Target, methyltransferase type 12 from Kineosporiaceae: MGDRSTDRTTTRTSLEERVAKERGRPRTSTVLWEGVQRLLADAAAAPGAGELTVVDLGGGTGGLAVRVAALGHRVVVVDPSPDALAALERRTVEAGLSDRVRALQGDATDLAAVLEPGRADVLLCHGVLEVVDDPRAALRAAHDALRPGGRLSLLVAQWPASVLARVLSGHLDQALHVLSDADHRWSGHDPLRRRFDRASATALAQGAGFTVTAVEGTRTFSDVVPSTRTESDADVELLRRLEALASTSPELLGLAGHLHLHATR

Starting nanobody, numbered sequentially along its chain: QLQLVESGGGLVQAGGSLRLSCTASGSVAAMGWFRQGPGKEREFVASIRWRDGITYYADSVKGRFTISRDNAKNTLYLQMNSLKSEDTAVYYCAAHAADDRWIEWDHWGKGTRVTVSS

The predicted pose of the binder on its target:
């Protein structure tokens, strides 16, 4: 008699996962990780390079930061959330990488407050510009944190893919709103403050002083394919191959859920 | 432990000039100036990389402030010209120690007050 309601541990974990997903932070796909690896390899191949200093701006709980640190680089994660940074620290301890990852609480628009300017070899800015108050200020701060010749990995949500996804899910009013809204939001409850396309993302990066050297698409199909079609290993592998081919296809780039830009200071 | 001691703050009229100094007790890789105005968060003003003298400035002070160093005295300077009332703040010296492999500002002075009267 009198058992309490639902298993709180299970319910809390499930809710935390759903809230993180709904916050709109991108998960690291195979295509994104391979793009990041190429950017890191290019940076490490420069004369005098080797062990890189990487800034992971808004890196959250550190899924990508740990992978980069495992390659032998130093990673500084800057995030405004103390809870996210605490989770990052637990993850780095569990991975045995505490000597290669630092967590700093900081604002994306004023990195000079916590980091010496001009010292980062690579800066990762993934899922940040969609949620900050001032994306121009964030990119200028990223630019100044990088050494001359340093590289930016920029990942942003793309609005044409959101239109298609809302249509396919039957939310025609939301799809129409994305098309007409100045920030390409699908409602007032949209977790993102803005979405981009190739032109707007490129212009923003160029306006901050970057030279854009590559643009790739990620999650072109992954968010719209029915879950019943991703249950077998064969279907998962087919989806992975489709995503890899779409990532560099000019004809499919506009359908990508996110754009991954490579840029140089 | 590395110590940073600021001096040179004071009261100055708008349009005037003031020079701040900060002496470090040990070796540094970089030094910088920060400021905190009334009711505001601390903000970056300028920095200099010690070995080669490369400088960085916040947009709000470019053209009016000049950061410099004297290696022999291990001293950082900030020449502040064309001062405005919004430059009123406590100015902090910060440093990145020479033997640290990381890039965060990790040593701070106690600050020196600058008041710009209109």
């Amino acid at each position: 008699m009198g058992d309490r309601s639902t298993d709180r541990t299970t319910t809390r974990t499930s809710l935390e996962e759903r809230v993180a997903k709904e916050r709109g932070r991108p998960r690291t796909s195979t295509v994104l990780w391979e793009g990041v690896q190429r950017l890191l390899a290019d940076a490490a191949a420069a004369p005098g390079a080797g062990e890189l200093t990487v800034v992971d701006l808004g890196g959250g709980t550190g899924g990508l930061a740990v992978r980069v640190a495992a390659l032998g680089h130093r990673v500084v994660v800057v995030d405004p959330s103390p809870d996210a940074l605490a989770a990052l620290e637990r993850r780095t301890v569990e991975a045995g990488l505490s000597d290669r990852v630092r967590a700093l609480q900081g604002d994306a628009t004023d990195l000079a407050a916590v980091l010496e300017p001009g010292r980062a070899d690579v800066l990762l800015c993934h899922g940040v510009l969609e949620v900050v108050d001032d994306p121009r200020a964030a990119l200028r701060a990223a630019h100044d944190a990088l050494r001359p010749g340093g590289r930016l990995s920029l990942l942003v949500a793309q609005w044409p893919a959101s239109v298609l996804a809302r249509v396919l899910s039957g939310h025609l009013d939301q799809a129409l709103h994305v098309l007409s809204d100045a920030d390409h939001r699908w409602s007032g409850h949209d977790p993102l403050r803005r979405r981009f396309d190739r032109a707007s993302a490129t212009a923003l990066a160029q306006g901050a002083g970057f030279t854009v050297t590559a643009v790739e698409g990620t999650r072109t199909f992954s968010d719209v394919v029915p879950s019943t079609r991703t249950e077998s290993d064969a279907d998962v592998e087919l989806l992975r191959r489709l995503e890899a081919l779409a990532s560099t296809s000019p004809e499919l780039l506009g359908l990508a859920g996110h754009l991954h830009l490579h840029a140089t200071r | 432990q590395l110590q940073l001691v600021e001096s040179g703050g004071g009261l100055v009229q708008a349009g005037g000039s003031l020079r701040l100094s900060c002496t470090a007790s040990g070796s540094v890789a970089a030094m910088g100036w920060f400021r905190q105005g009334p009711g505001k968060e601390r903000e970056f003003v300028a920095s200099i990389r010690w070995r080669d003298g490369i400088t960085y400035y916040a947009d709000s002070v470019k053209g009016r402030f000049t950061i410099s160093r004297d290696n022999a005295k291990n001293t950082l300077y900030l020449q502040m010209n064309s001062l405005k009332s919004e430059d009123t703040a406590v100015y902090y010296c910060a440093a990145h120690a020479a033997d640290d492999r990381w890039i965060e500002w990790d040593h701070w002075g106690k600050g020196t007050r600058v008041t710009v009267s209109s």

All structures and binding outcomes described here came from computation, not from experiment.

## Mutant 1: Tyr56 to leucine

With leucine in place of the nanobody's Tyr56, the first mutant came out behind its parent, the starting design, in the prediction. The tyrosine ring had rested against Pro117 and Gly118 in a target loop, whereas the mutant could not be placed reliably on the target. Aromatic rings often stack well on proline, so a branched leucine may have been a poor substitute for that flat face.

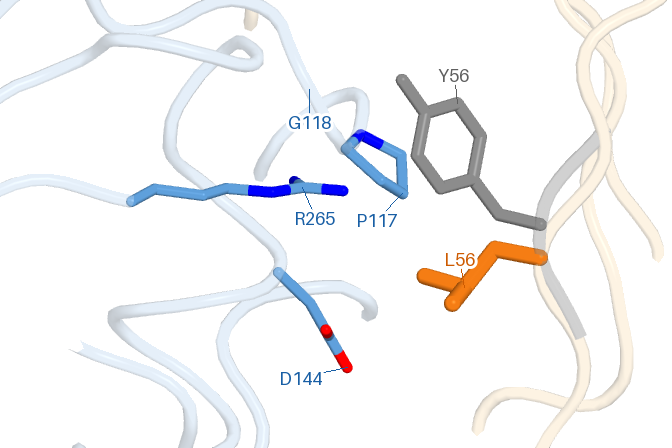
Leucine in place of Tyr56 near target Pro117 and Gly118, with the old side chain gray, the new one orange and target residues blue. Throughout, dashed lines are the polar contacts of just the one model drawn; the discussion ignores those that don't recur across predictions.

## Mutant 2: Trp102 to serine

Serine in place of Trp102 also fell behind the parent in the prediction. The tryptophan had spread across target Arg74, Val76, Arg100, Val101 and Arg102, a surface formed mostly by strands. No dependable binding arrangement emerged with serine, probably because so small a side chain could not cover the valines and the long arginine stems.

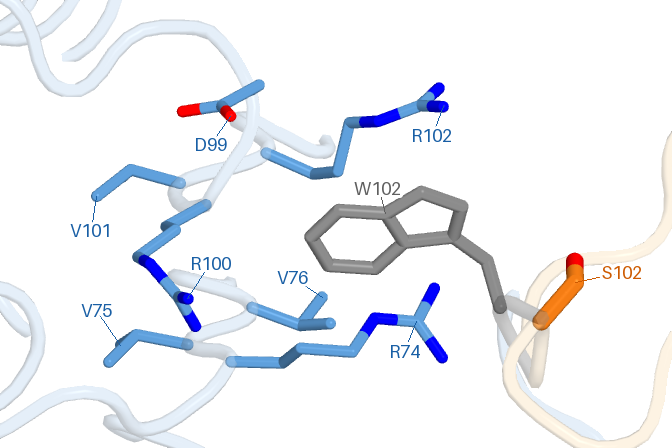
Serine in place of Trp102, with target Arg74, Val76 and Arg100 to Arg102.

## Mutant 3: Arg101 to glutamate

Glutamate in place of Arg101 came out ahead in the prediction. The arginine had pressed against target Arg74, putting like charges side by side. Glutamate kept the packing and formed a salt bridge, although it sat near the target's negative Glu51. Elsewhere, binder Phe44 gained a backbone hydrogen bond to target Asp110. Relief of the repulsion from Arg74 was a plausible source of the gain, and this mutant became the parent.

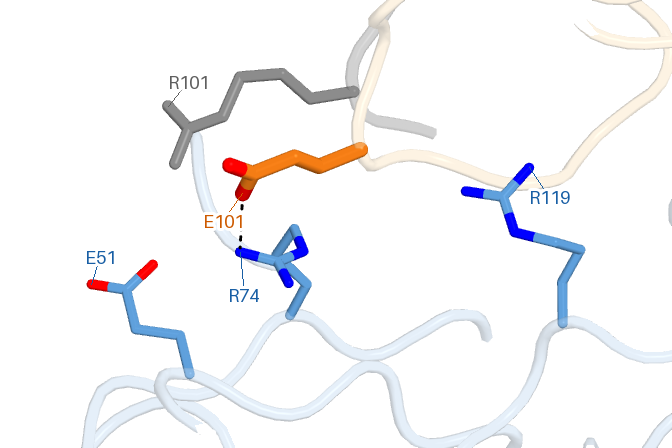
Glutamate in place of Arg101, with target Glu51, Arg74 and Arg119.

## Mutant 4: His96 to glutamate

The prediction put glutamate in place of His96 far behind the new parent. Histidine had only grazed target Glu116 and Arg119, and the mutant had no trustworthy pose from which to read new contacts. A likely explanation was that the added negative charge repelled Glu116. Even a position making light contact could thus be very sensitive to a swap.

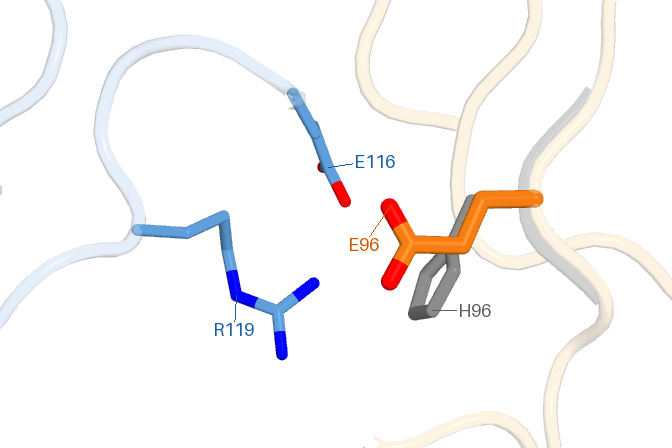
Glutamate in place of His96, laid onto the parent's pose beside target Glu116 and Arg119.

## Mutant 5: His96 to arginine

Arginine in place of His96 came out far ahead in the prediction. Where histidine had hardly reached the target, the longer, positive side chain formed a salt bridge with Glu116, despite lying near target Arg119. Binder Phe44 also picked up packing against target Ala113. The opposite results for glutamate and arginine suggested that Glu116 set the charge preference here. The swap joined Glu101 in the parent.

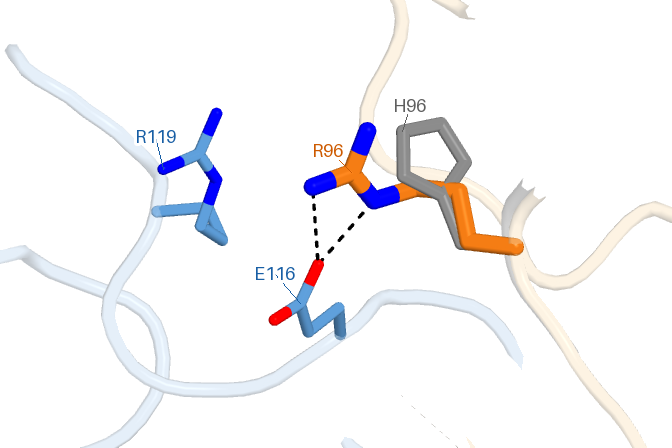
Arginine in place of His96, with target Glu116 and Arg119.

## Mutant 6: Glu101 to aspartate

With aspartate in place of Glu101, the mutant finished about level in the prediction, so the parent stayed. The shorter acid lost the salt bridge to target Arg74, only brushing that residue and Thr53, while packing shifted around binder Phe44 and Glu104. Losing the bridge at no clear cost hinted that removing arginine had been the main benefit at position 101.

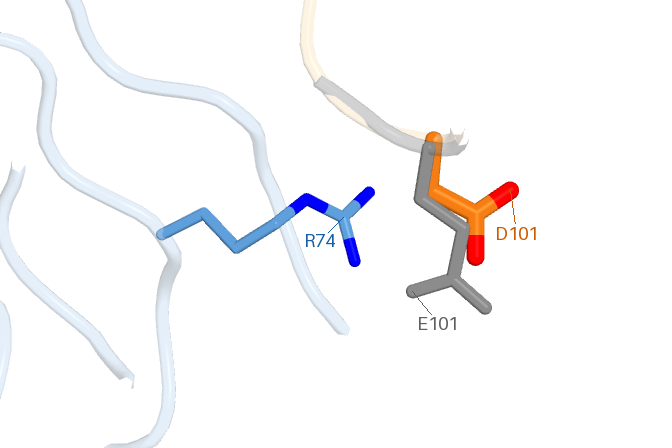
Aspartate in place of Glu101, with target Arg74.

## Mutant 7: Trp105 to aspartate

Aspartate in place of Trp105 landed far behind in the prediction. Tryptophan had lain along target Val114 through Pro117, with hydrogen bonds to the backbone of Ala112 and Leu115 and a backbone-to-backbone bond with Val114. The mutant's placement was too uncertain to interpret. A small acid presumably could not replace the ring's broad packing, and may also have been repelled by target Glu116.

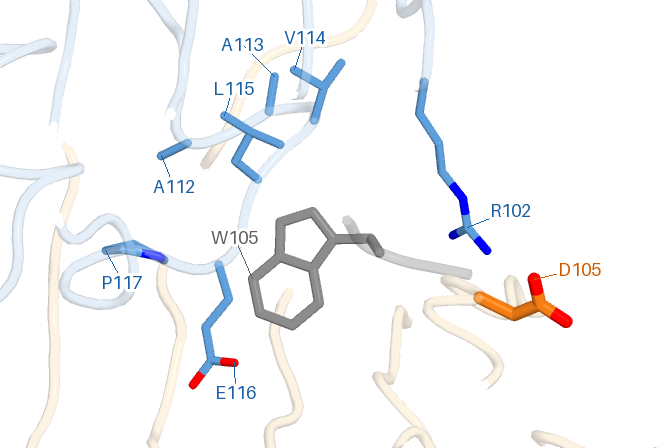
Aspartate in place of Trp105, laid onto the parent's pose beside target Arg102 and Ala112 to Pro117.

## Mutant 8: Tyr56 to phenylalanine

Phenylalanine in place of Tyr56 roughly tied with the parent in the prediction and was not kept. Either ring lay against target Pro117, although binder Trp105 lost its own contact with that proline in the mutant. Set beside the leucine result, this suggested that the aromatic ring mattered more than the hydroxyl.

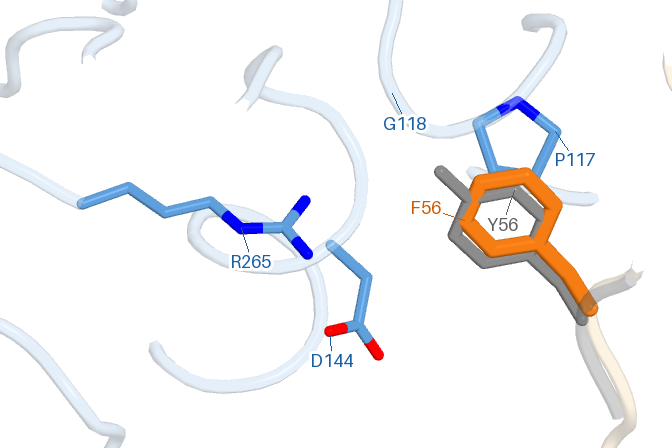
Phenylalanine in place of Tyr56, with target Pro117, Gly118, Asp144 and Arg265.

## Mutant 9: Ile103 to methionine

A mutant carrying methionine in place of Ile103 came out behind in the prediction. Isoleucine had nestled against target Thr53, Leu115 and Arg119, its backbone hydrogen-bonded to that of Glu116. Methionine kept all this and also reached Val55 and Ala120. Among several shifts elsewhere, binder Phe44 lost its hydrogen bond to target Asp110 and its contact with Ala113. Those losses, or the cost of ordering a flexible side chain, may have outweighed the extra packing.

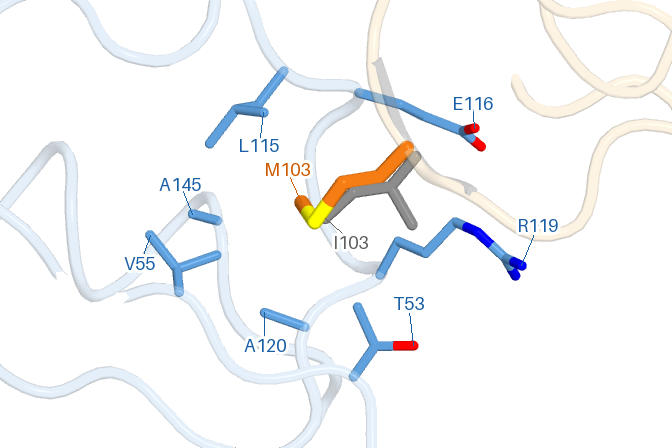
Methionine in place of Ile103, with target Thr53, Val55, Leu115, Arg119 and Ala120.

## Mutant 10: Trp102 to phenylalanine

Phenylalanine in place of Trp102 left the mutant far behind in the prediction. The smaller ring still touched target Arg74, Val76, Arg100 and Arg102 but no longer met Val101, and binder Phe44 lost contact with target Ala113. These modest changes did not fully explain so large a drop. Together with the serine result, the outcome implied that this patch favored the full breadth of tryptophan.

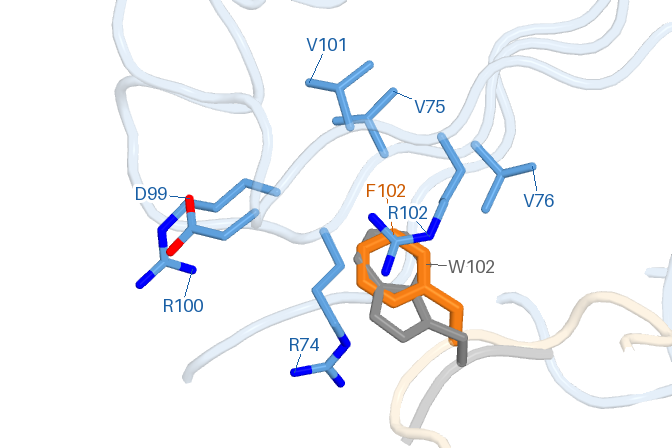
Phenylalanine in place of Trp102, with target Arg74, Val76 and Arg100 to Arg102.

## Mutant 11: Glu104 to isoleucine

Isoleucine in place of Glu104 moved ahead of the parent in the prediction. Glutamate had made a salt bridge with target Arg102 and touched Leu104. Isoleucine gave up the bridge but packed against Val76, Arg102 and Leu104 on the target's strands, while binder Glu101 no longer sat close to target Glu51. Surface salt bridges compete with water, so covering nonpolar atoms may have been worth more here. This swap was carried forward with Arg96 and Glu101.

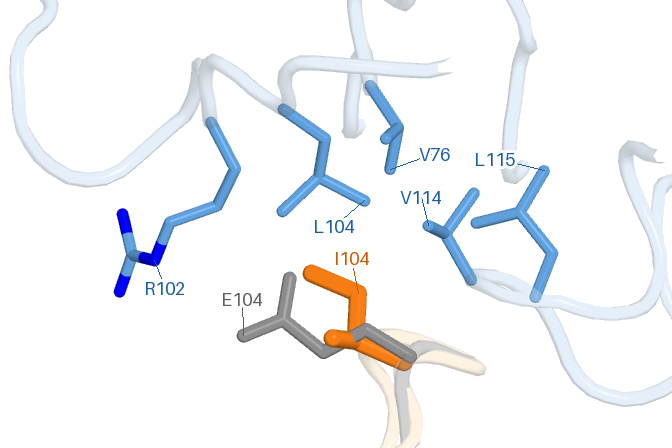
Isoleucine in place of Glu104, with target Val76, Arg102 and Leu104.

## Mutant 12: Glu101 to aspartate

In the updated parent, aspartate in place of Glu101 came out neither clearly ahead nor behind in the prediction. This time both acids touched target Arg74 and formed the salt bridge. Aspartate had now tied with and without that bridge, so side-chain length seemed unimportant. Glutamate stayed.

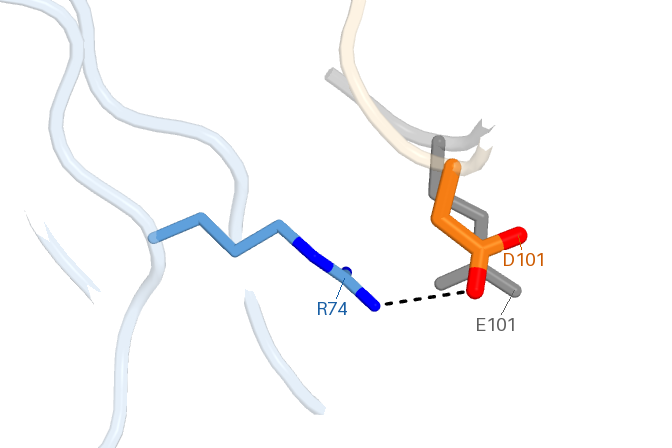
Aspartate in place of Glu101, beside target Arg74.

## Mutant 13: Tyr56 to phenylalanine

The prediction again placed phenylalanine in place of Tyr56 about even with the parent. The new ring kept the contact with target Pro117 and added Gly118, to no evident advantage. Tyrosine was retained, though its hydroxyl still looked dispensable.

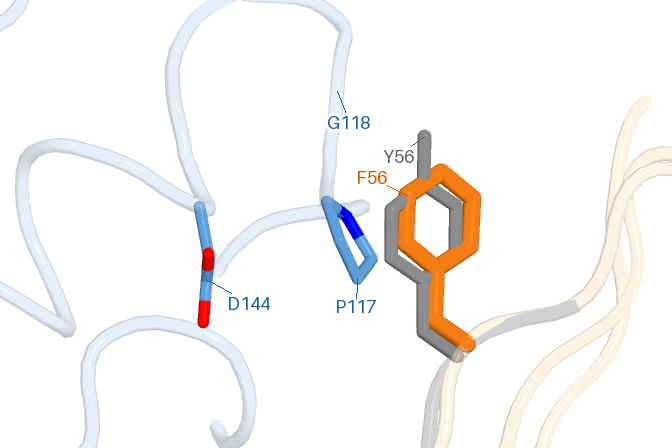
Phenylalanine in place of Tyr56, with target Pro117, Gly118 and Asp144.

## Mutant 14: Arg51 to serine

Serine in place of Arg51 ran about level with the parent in the prediction and was not adopted. Neither residue made lasting contact with the target, which probably explained why such a change in size and charge mattered so little.

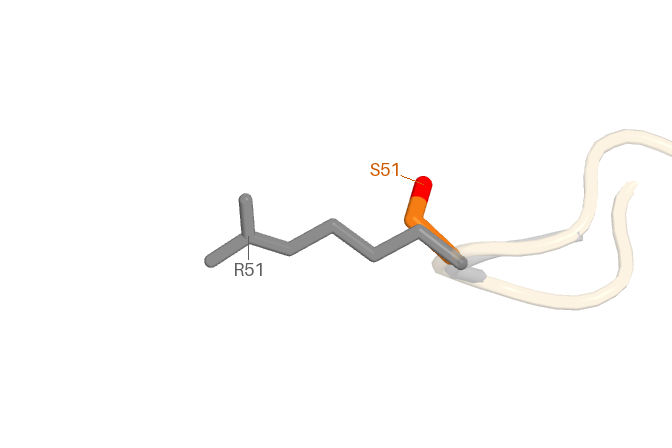
Serine in place of Arg51, with no target residue near enough to be drawn.

## The final design

Mutant 11 was the best overall and came out far ahead of the start in the prediction, with a confidently modelled interface. It carried arginine in place of His96, glutamate in place of Arg101 and isoleucine in place of Glu104.

Final sequence: QLQLVESGGGLVQAGGSLRLSCTASGSVAAMGWFRQGPGKEREFVASIRWRDGITYYADSVKGRFTISRDNAKNTLYLQMNSLKSEDTAVYYCAARAADDEWIIWDHWGKGTRVTVSS

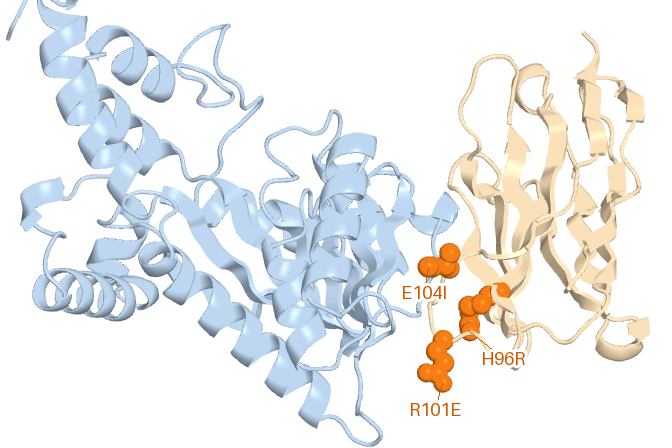
The whole final complex, with the target pale blue, the nanobody pale orange and the side chains that differ from the start as orange spheres.

The predictions favored a binder whose residues 102 to 105 laid large nonpolar side chains across the target's strands and its Ala112 to Ala120 stretch: tryptophan at 102 and 105, and isoleucine at 103 and 104. Around that core, they favored arginine at 96 facing target Glu116, either acid at 101 beside target Arg74, and tyrosine or phenylalanine at 56 against target Pro117. Binder Ala30, Phe34 and Phe44 added packing, and Asp59 formed a salt bridge with target Arg140, but these positions were never varied.

The choices to avoid, as predicted, were an acid at 96 or 105, arginine at 101, a smaller side chain at 102, methionine at 103 and leucine at 56.